The target is an XRE family transcriptional regulator from Bacillota, possibly a single domain of the full protein. The site addressed here spans several helices and their adjoining loops, and mixes hydrophobic side chains with charged ones.

Target sequence: MRNNLRNVRIEKGFKDVEELAGLLGISASYYYKIEQGKRTPSINLAKNIADELDHTVDELFFNNKLDVSSRCQGQSITKEVI

Starting antibody Fv: VH: QVQLVQSGAEVKKPGSSVKVSCKASGGTLSGSPISWVRQAPGQGLEWMGWINADDGSTNYAQKFQGRVIITADESSNTAYMELNSLKSEDTAVYYCAKRDIDDIDYSSYYFYRATDIWGQGTMVTVSS VL: DIVLTQTPLSLPVSLGDQASISCRSSQSLLFSNGNTYLHWYLQKPGQSPKLLIYKVSRRASGVPDRFSGSGSGTDFTLKISRVEAEDLGVYFCSQKDPNAIYTFGAGTKLELK

Folding the sequences together gives this model.
């Protein structure tokens, strides 16, 4: 089970996997197998999942303990100034 | 750098079918859906459907349900759109398009920026 | 399907002007997850559309910061702070609904006076 992926999905308001899977253009079954760790997504699919959840691939798929809310806010502010 | 290259223009009779190809080069079809969008002369954009090569999932606009078939062949890195029972109203430029994600790393920060890749368009003319 | 209504349909400008284009949806575009999948495209004559803004306000890769998007619910705006010649063309808004169905506005032609 990819717990970080599941927890972030729920936190971002995707309590039902069907909505997120629909936005990604894959079946709910296919997405659920990725979340369970039974299927490894392609790097491009992992990036699209990460973009939809407003997190990094590393945070979602590699059991990273970083503070994702602080990271997203800081990156957004910095980019607009630059 | 991914590019989408489409097949050439076609002239068709009413009642026939057309199959337009969309080949990805410098990248892959997988990771995000490939959409088909058409534009009649002097008109706006109309979404027809998409396919995701990762699992073969498709979705079609209700207007085209039953007339359009979207497929993908990962071995040739090519998507196809087939539109059946052509009418003069189907005269349009047909585009394939795919969203891709650029990533940027700023030291302790990482974030994404989307981009779109569109094919050059394929003119399909339906006339008797 | 969700209908997107753009105003104006034609927007004559001088180079250096600020331009503002409106997109109104027939129903709220707010998802239960708090996101809104409202996008803006520019199509120059003889070219494919190019993504400018996605998810209301996020600039696509390579898009200059003179382009900004805003709005919520049913009302959305694209602004260009200083129009350049390369900005001329037709602007489309688009949306993705919860069933991954896409629709487009009719377009706004940005053209020289």
């Amino acid at each position: 089970m990819r717990n970080n992926l599941r927890n972030v999905r729920i936190e971002k308001g995707f309590k039902d996997v069907e909505e997120l899977a629909g936005l990604l253009g894959i079946s709910a079954s296919y997405y659920y197998k990725i979340e369970q760790g039974k299927r490894t997504p392609s790097i491009n699919l992992a990036k699209n999942i990460a973009d939809e959840l407003d997190h990094t691939v590393d945070e979602l798929f590699f059991n990273n303990k970083l503070d994702v809310s602080s990271r997203c806010q800081g990156q957004s502010i910095t980019k607009e100034v630059i | 750098q991914v590019q989408l290259v489409q097949s050439g223009a076609e002239v068709k009779k009413p009642g026939s079918s057309v199959k337009v190809s969309c080949k990805a080069s410098g990248g892959t079809l997988s990771g995000s859906p490939i959409s088909w969008v058409r534009q009649a002369p002097g008109q706006g954009l109309e979404w027809m459907g998409w396919i995701n090569a990762d699992d073969g999932s498709t979705n079609y606009a209700q207007k085209f349900q039953g007339r359009v078939i979207i497929t993908a062949d990962e071995s040739s890195n090519t998507a196809y759109m087939e539109l059946n029972s052509l009418k003069s109203e189907d005269t349009a430029v047909y585009y394939c398009a795919k969203r891709d994600i650029d990533d940027i790393d700023y030291s302790s920060y990482y974030f994404y920026r989307a981009t779109d890749i569109w094919g050059q368009g394929t003119m399909v003319t339906v006339s008797s | 399907d969700i209908v997107l209504t753009q105003t104006p349909l034609s927007l004559p400008v001088s180079l250096g002007d600020q331009a503002s284009i409106s997109c109104r949806s027939s129903q709220s575009l707010l998802f239960s997850n708090g996101n809104t999948y409202l996008h803006w495209y520019l199509q120059k004559p003889g070219q494919s559309p190019k993504l400018l803004i996605y998810k209301v306000s996020r600039r696509a890769s390579g898009v200059p910061d003179r382009f900004s998007g805003s709005g919520s619910g049913t009302d959305f705006t694209l602004k260009i702070s200083r129009v350049e010649a390369e900005d001329l063309g037709v602007y489309f808004c688009s949306q993705k609904d919860p069933n991954a169905i896409y629709t487009f506005g009719a377009g706004t032609k940005l053209e020289l006076k």

Binder residues carry the prefix H: or L: for the heavy or light chain, and target residues carry none. Numbering is sequential along each chain, with no antibody scheme applied. Every complex described was modelled, so structures and binding outcomes alike are predictions rather than measurements.

At the outset, CDR-H2 lay against the target around G25 and Y30, CDR-H3 covered the stretch from K47 to V57, and CDR-L1 met G13, F14, E19 and L23.

## Variant 1: H:Y110→D and L:N35→K

Combining H:Y110→D with L:N35→K left predicted binding about the same. The tyrosine had rested against T56, whereas the aspartate found no lasting partner. L:N35 had only grazed F14 and E52, but the longer lysine hydrogen-bonded to the E52 backbone and formed a salt bridge with D54. Gain and loss may have cancelled, and neither mutation was kept.

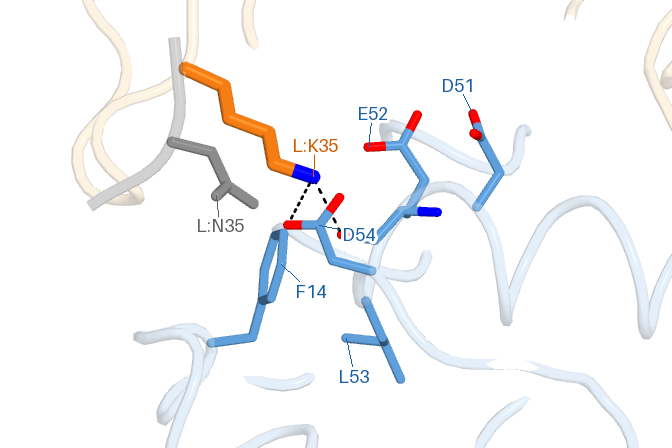
L:N35→K near E52 and D54, with the old side chain in gray, the new one in orange and target residues in blue. The close-ups each come from a single predicted structure, whose polar contacts are dashed; the text goes by what most predictions agree on, which may be fewer bonds.

## Variant 2: L:A100→L

L:A100→L, in CDR-L3, was expected neither to help nor to hurt. Leucine settled against G22, which alanine had scarcely reached, but a glycine probably offers little surface to bury. The starting design remained the current lead.

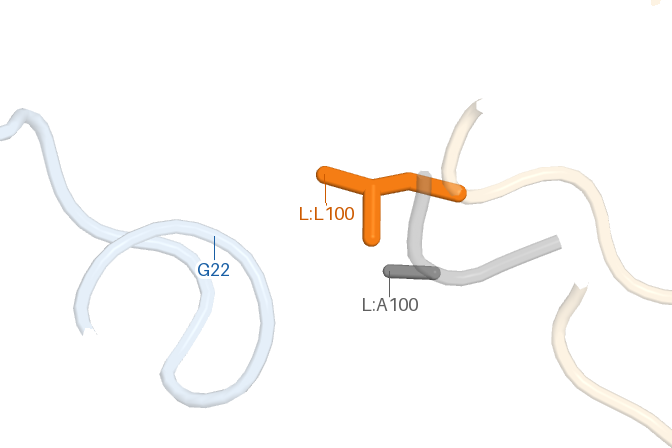
L:A100→L beside G22.

## Variant 3: H:W50→S and L:S32→K

With H:W50→S and L:S32→K, the modelled interface improved. In CDR-H2, serine gave up the tryptophan's contact with G25, while nearby H:N52 lost its hydrogen bond to the G25 backbone and came to rest on I26. In CDR-L1, lysine still bonded to E19, using its backbone. These contacts do not readily explain the gain, and neither mutation can be credited alone. The pair became the current lead.

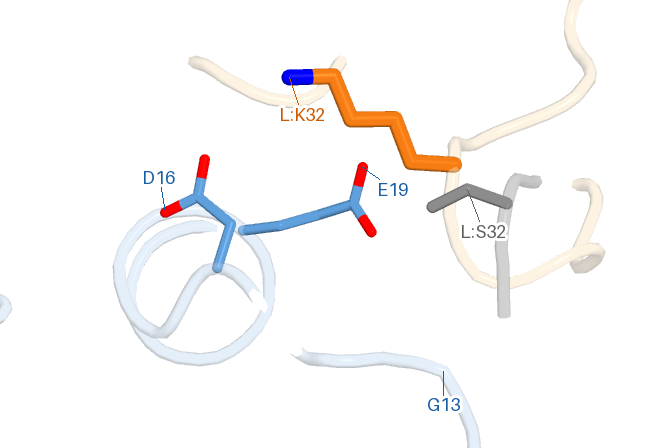
L:S32→K with G13, D16 and E19.

## Variant 4: H:D103→N and L:F31→A

H:D103→N together with L:F31→A made no appreciable difference to the prediction. The neutral amide lost the aspartate's salt bridge to K47, and alanine gave up most of the ring's contact with E19 and L23. L:N33 moved against E19, perhaps compensating in part. The current lead stood.

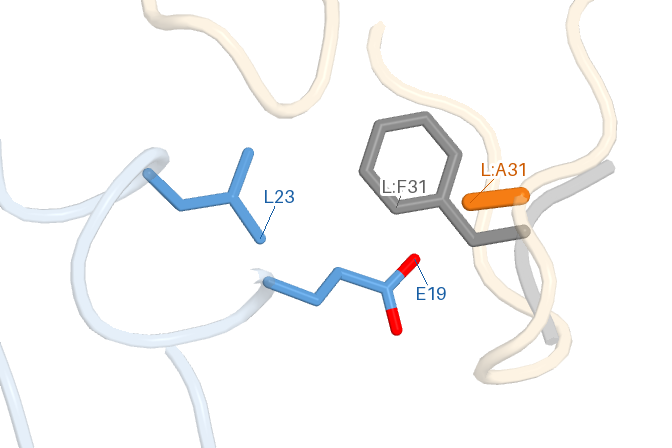
L:F31→A facing E19 and L23.

## Variant 5: H:Y106→V

H:Y106→V, in CDR-H3, brought a predicted loss. Neither residue held a stable contact with the target, so the contacts offer no explanation. Branched valine might favor a different loop shape. Tyrosine was retained.

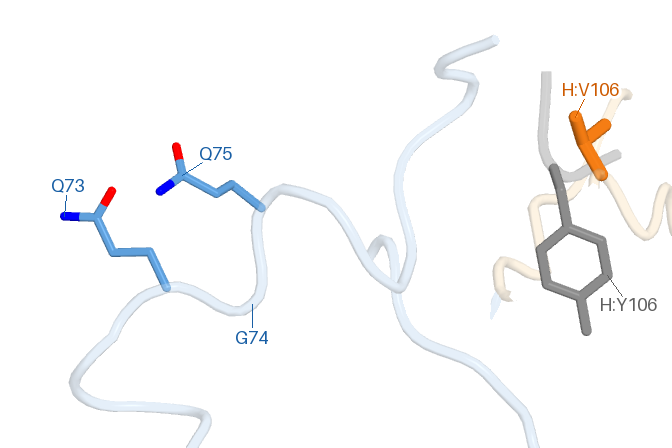
H:Y106→V shown with Q73, G74 and Q75.

## Variant 6: L:N33→I

The L:N33→I variant was expected to be a weaker binder and was dropped. Isoleucine kept the asparagine's contacts with G13 and F14 and added E19, but neighboring L:F31 came away from E19 and L23. A branched hydrophobic residue may fit this partly polar spot less well than an amide.

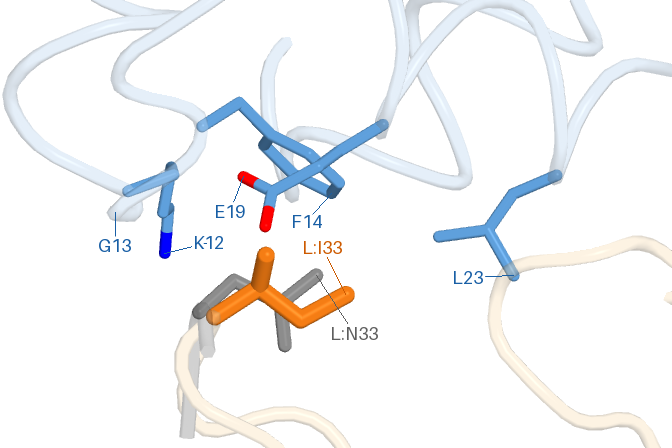
L:N33→I among G13, F14, E19 and L23.

## Variant 7: H:I101→L, H:Y109→R and L:K32→S

H:I101→L, H:Y109→R and the reversion L:K32→S together gave a predicted gain. H:I101 had leaned on D51, while leucine also lay along K47 and N48 and made a backbone hydrogen bond to K47. The arginine merely brushed T56, replacing a tyrosine with no stable contact, and the restored serine bonded to E19.

Leucine branches farther from the backbone and may therefore fit this helix better, although the binder also shifted and no mutation was tested alone. All three entered the current lead.

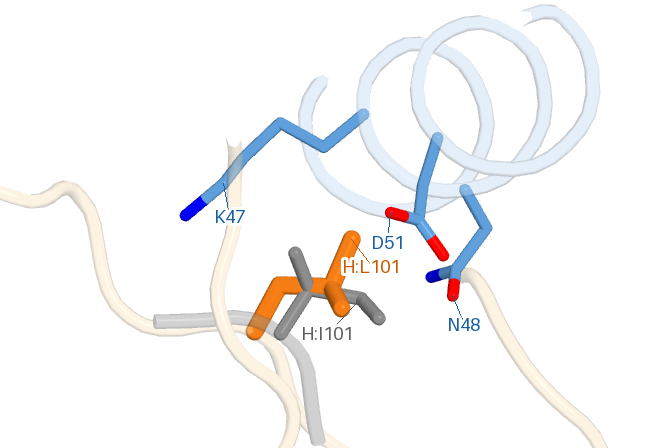
H:I101→L alongside K47, N48 and D51.

## Variant 8: H:G31→N and H:D55→W

The modelled interface deteriorated sharply with H:G31→N and H:D55→W. In the current lead, the backbone of H:G31 in CDR-H1 bonded to N48, and H:D55 in CDR-H2 nestled against I26 and Y30 while hydrogen-bonding to S27. The variant could not be placed reliably on the target, so crowding by the larger residues is only a plausible cause. It was discarded.

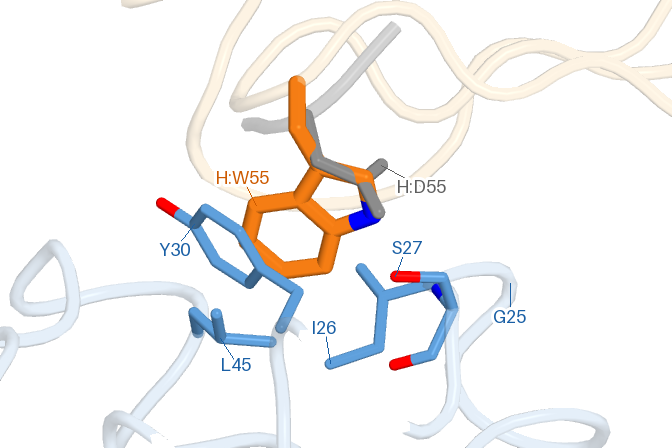
H:D55→W near I26, S27 and Y30, with the variant laid onto the earlier design's pose.

## Variant 9: H:G31→M and L:N33→Y

A large predicted loss followed H:G31→M and L:N33→Y. Both enlarged residues that had sat close to the target, at N48 and at G13 and F14 respectively. Either site may lack room, but the modelled complex was too uncertain to reveal new contacts. Neither mutation was kept.

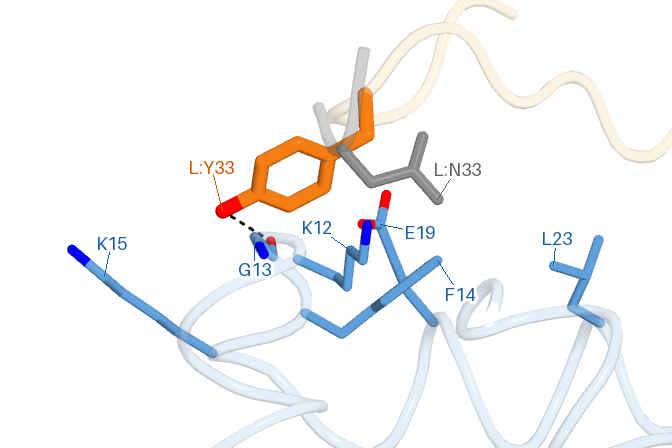
L:N33→Y near G13, F14 and E19.

## Variant 10: H:D55→W, H:Y110→E and L:N33→E

H:D55→W, H:Y110→E and L:N33→E were jointly expected to hurt severely and were set aside. No dependable binding arrangement emerged. H:Y110 had only skimmed R71, so suspicion falls more on disrupting the bonds from H:D55 to S27 or the fit of L:N33 against G13 and F14.

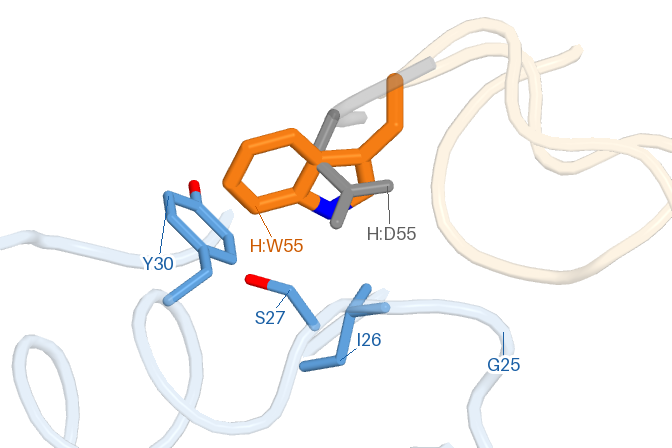
H:D55→W with G25, I26, S27 and Y30.

## Variant 11: H:S50→Y

H:S50→Y was expected to make a stronger binder and became the current lead. Serine had made no lasting contact, whereas tyrosine covered G25, as the original tryptophan had. Elsewhere, the H:I104 backbone gained a hydrogen bond to K47. Glycine leaves the target's backbone open to a flat ring, which may explain the advantage over serine. Tyrosine and tryptophan were never compared directly.

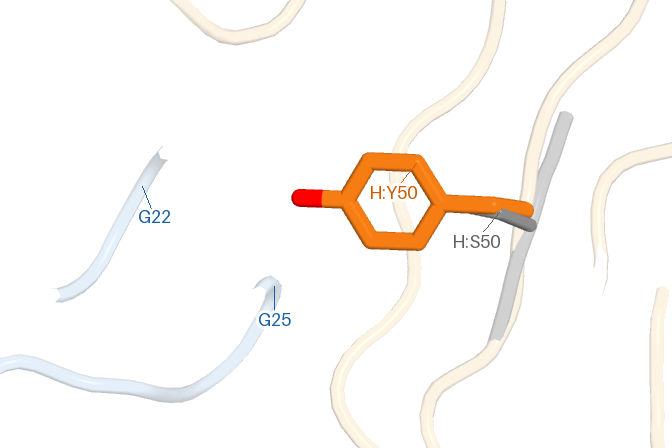
H:S50→Y near G22 and G25.

## Variant 12: H:S32→W, H:D55→S and H:S107→W

Introducing H:S32→W, H:D55→S and H:S107→W made the modelled interface deteriorate. H:W32 spread over N44, K47 and N48, where serine had hardly reached N48, while H:W107 lost a faint contact with D58. H:S55 kept Y30 but surrendered I26 and the hydrogen bonds to S27. H:S57 also let go of S27, and H:R99 of N48 and D51. The new contacts apparently could not repay these polar losses, and the variant was dropped.

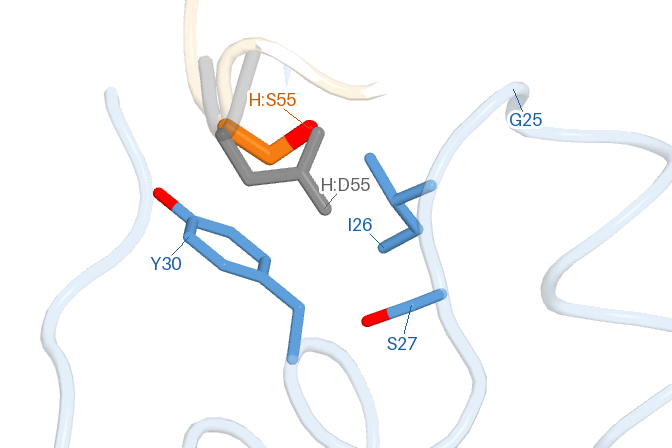
H:D55→S beside I26, S27 and Y30.

## Variant 13: H:Y106→F and L:F31→A

Pairing H:Y106→F with L:F31→A produced a predicted loss. By this stage H:Y106 lay against K47 and V57 and bonded to V57 backbone to backbone. Phenylalanine only grazed K47 and T56, and alanine again withdrew from L23 and largely from E19. Loosening both loops at once may have been the cost, since L:F31→A had been tolerated in variant 4. The current lead was unchanged.

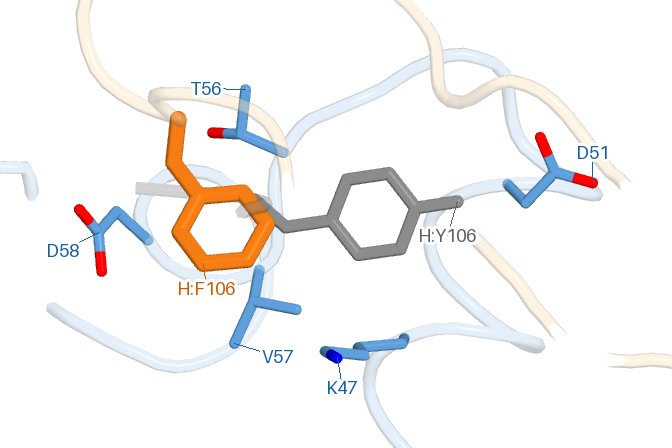
H:Y106→F near K47, T56 and V57.

## Variant 14: H:D100→G and L:R58→N

H:D100→G with L:R58→N was expected to hurt and was not adopted. In CDR-L2, the short, neutral asparagine lost the arginine's salt bridge to D54. Neither H:D100 nor its replacement engaged the target steadily, though glycine could have made CDR-H3 more flexible. The two effects cannot be separated.

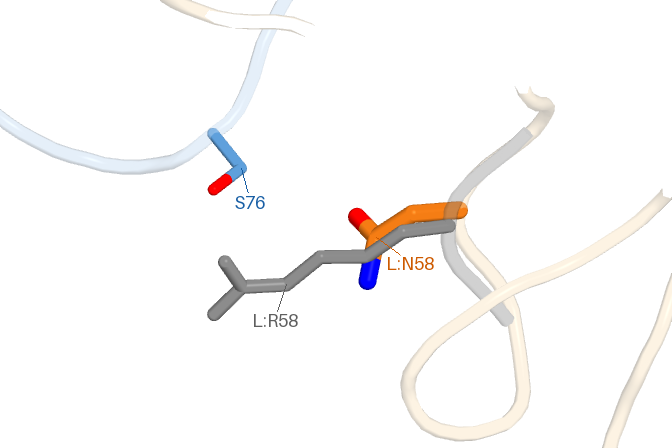
L:R58→N shown with S76, with the old binder laid onto the new pose.

## Variant 15: H:R99→T and H:L101→Y

The variant carrying H:R99→T and H:L101→Y was expected to be a far weaker binder. Arginine had hydrogen-bonded to N48 and formed salt bridges with D51 and E52, all of which threonine lost. Tyrosine touched K47, N48 and D51 and bonded to N48, but the backbone bonds from H:L101 and H:I104 to K47, and from H:Y106 to V57, disappeared. Lost charge pairing, added bulk or both probably unseated the loop. The current lead was retained.

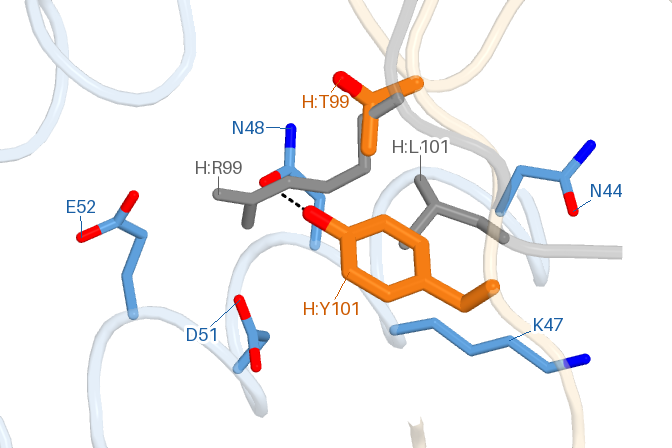
H:L101→Y and H:R99→T with K47, N48, D51 and E52.

## Variant 16: H:D102→T and H:Y106→F

H:D102→T and H:Y106→F improved the modelled interface, and both were kept. Threonine exchanged the aspartate's hydrogen bond to N44 for one from its own backbone to K47. Phenylalanine preserved the tyrosine's contacts, reached I43 and added backbone bonds to T56 and D58. Nearby, H:S107 bonded to D58 and H:R109 switched its salt bridge from E59 to D54.

A ring without a hydroxyl may suit the hydrophobic I43 and V57. Yet the same mutation made little contact in variant 13, so its fit appears to depend on the accompanying residues.

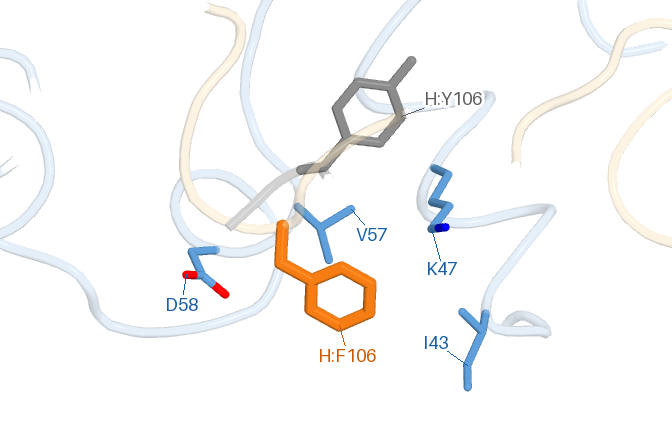
H:Y106→F among I43, K47, V57 and D58, with the old binder laid onto the new pose.

## The resulting design

Variant 16 was the best design overall, with a large predicted gain over the start. Its net mutations were H:W50→Y, H:I101→L, H:D102→T, H:Y106→F and H:Y109→R, and its light chain ended as it began.

Final sequence: VH: QVQLVQSGAEVKKPGSSVKVSCKASGGTLSGSPISWVRQAPGQGLEWMGYINADDGSTNYAQKFQGRVIITADESSNTAYMELNSLKSEDTAVYYCAKRDLTDIDFSSRYFYRATDIWGQGTMVTVSS VL: DIVLTQTPLSLPVSLGDQASISCRSSQSLLFSNGNTYLHWYLQKPGQSPKLLIYKVSRRASGVPDRFSGSGSGTDFTLKISRVEAEDLGVYFCSQKDPNAIYTFGAGTKLELK

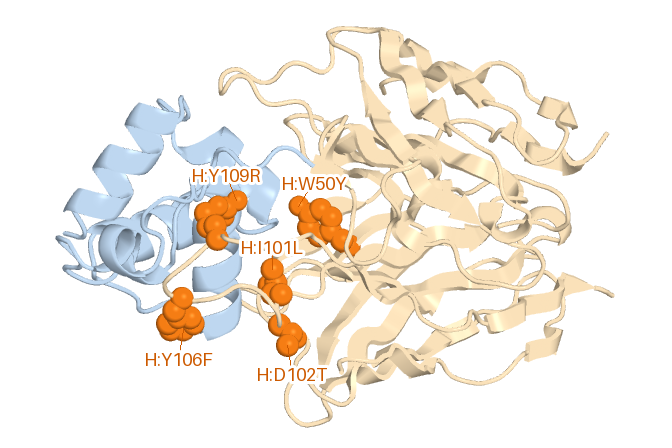
The final complex, with the target in pale blue, the binder in pale orange and side chains that differ from the start as orange spheres.

## What the target asks of a binder

The predictions favor a CDR-H3 whose backbone hydrogen-bonds to K47 and to T56 through D58, with aliphatic H:L101 along the helix and, alongside H:T102, aromatic H:F106 against I43 and V57. They favor positive side chains facing D51 and D54, supplied by H:R99, H:R109 and L:R58. In CDR-H2, they favor the ring of H:Y50 over G25 and a compact hydrogen-bond acceptor, H:D55, beside S27.

The models argue against isoleucine at L:N33 and valine at H:Y106. On the less certain evidence of combined mutations, they also argue against bulk at H:G31, H:D55 or L:N33, and against removing H:R99 or L:R58. Added contact alone did not ensure a predicted gain, especially when existing hydrogen bonds and salt bridges were lost in exchange.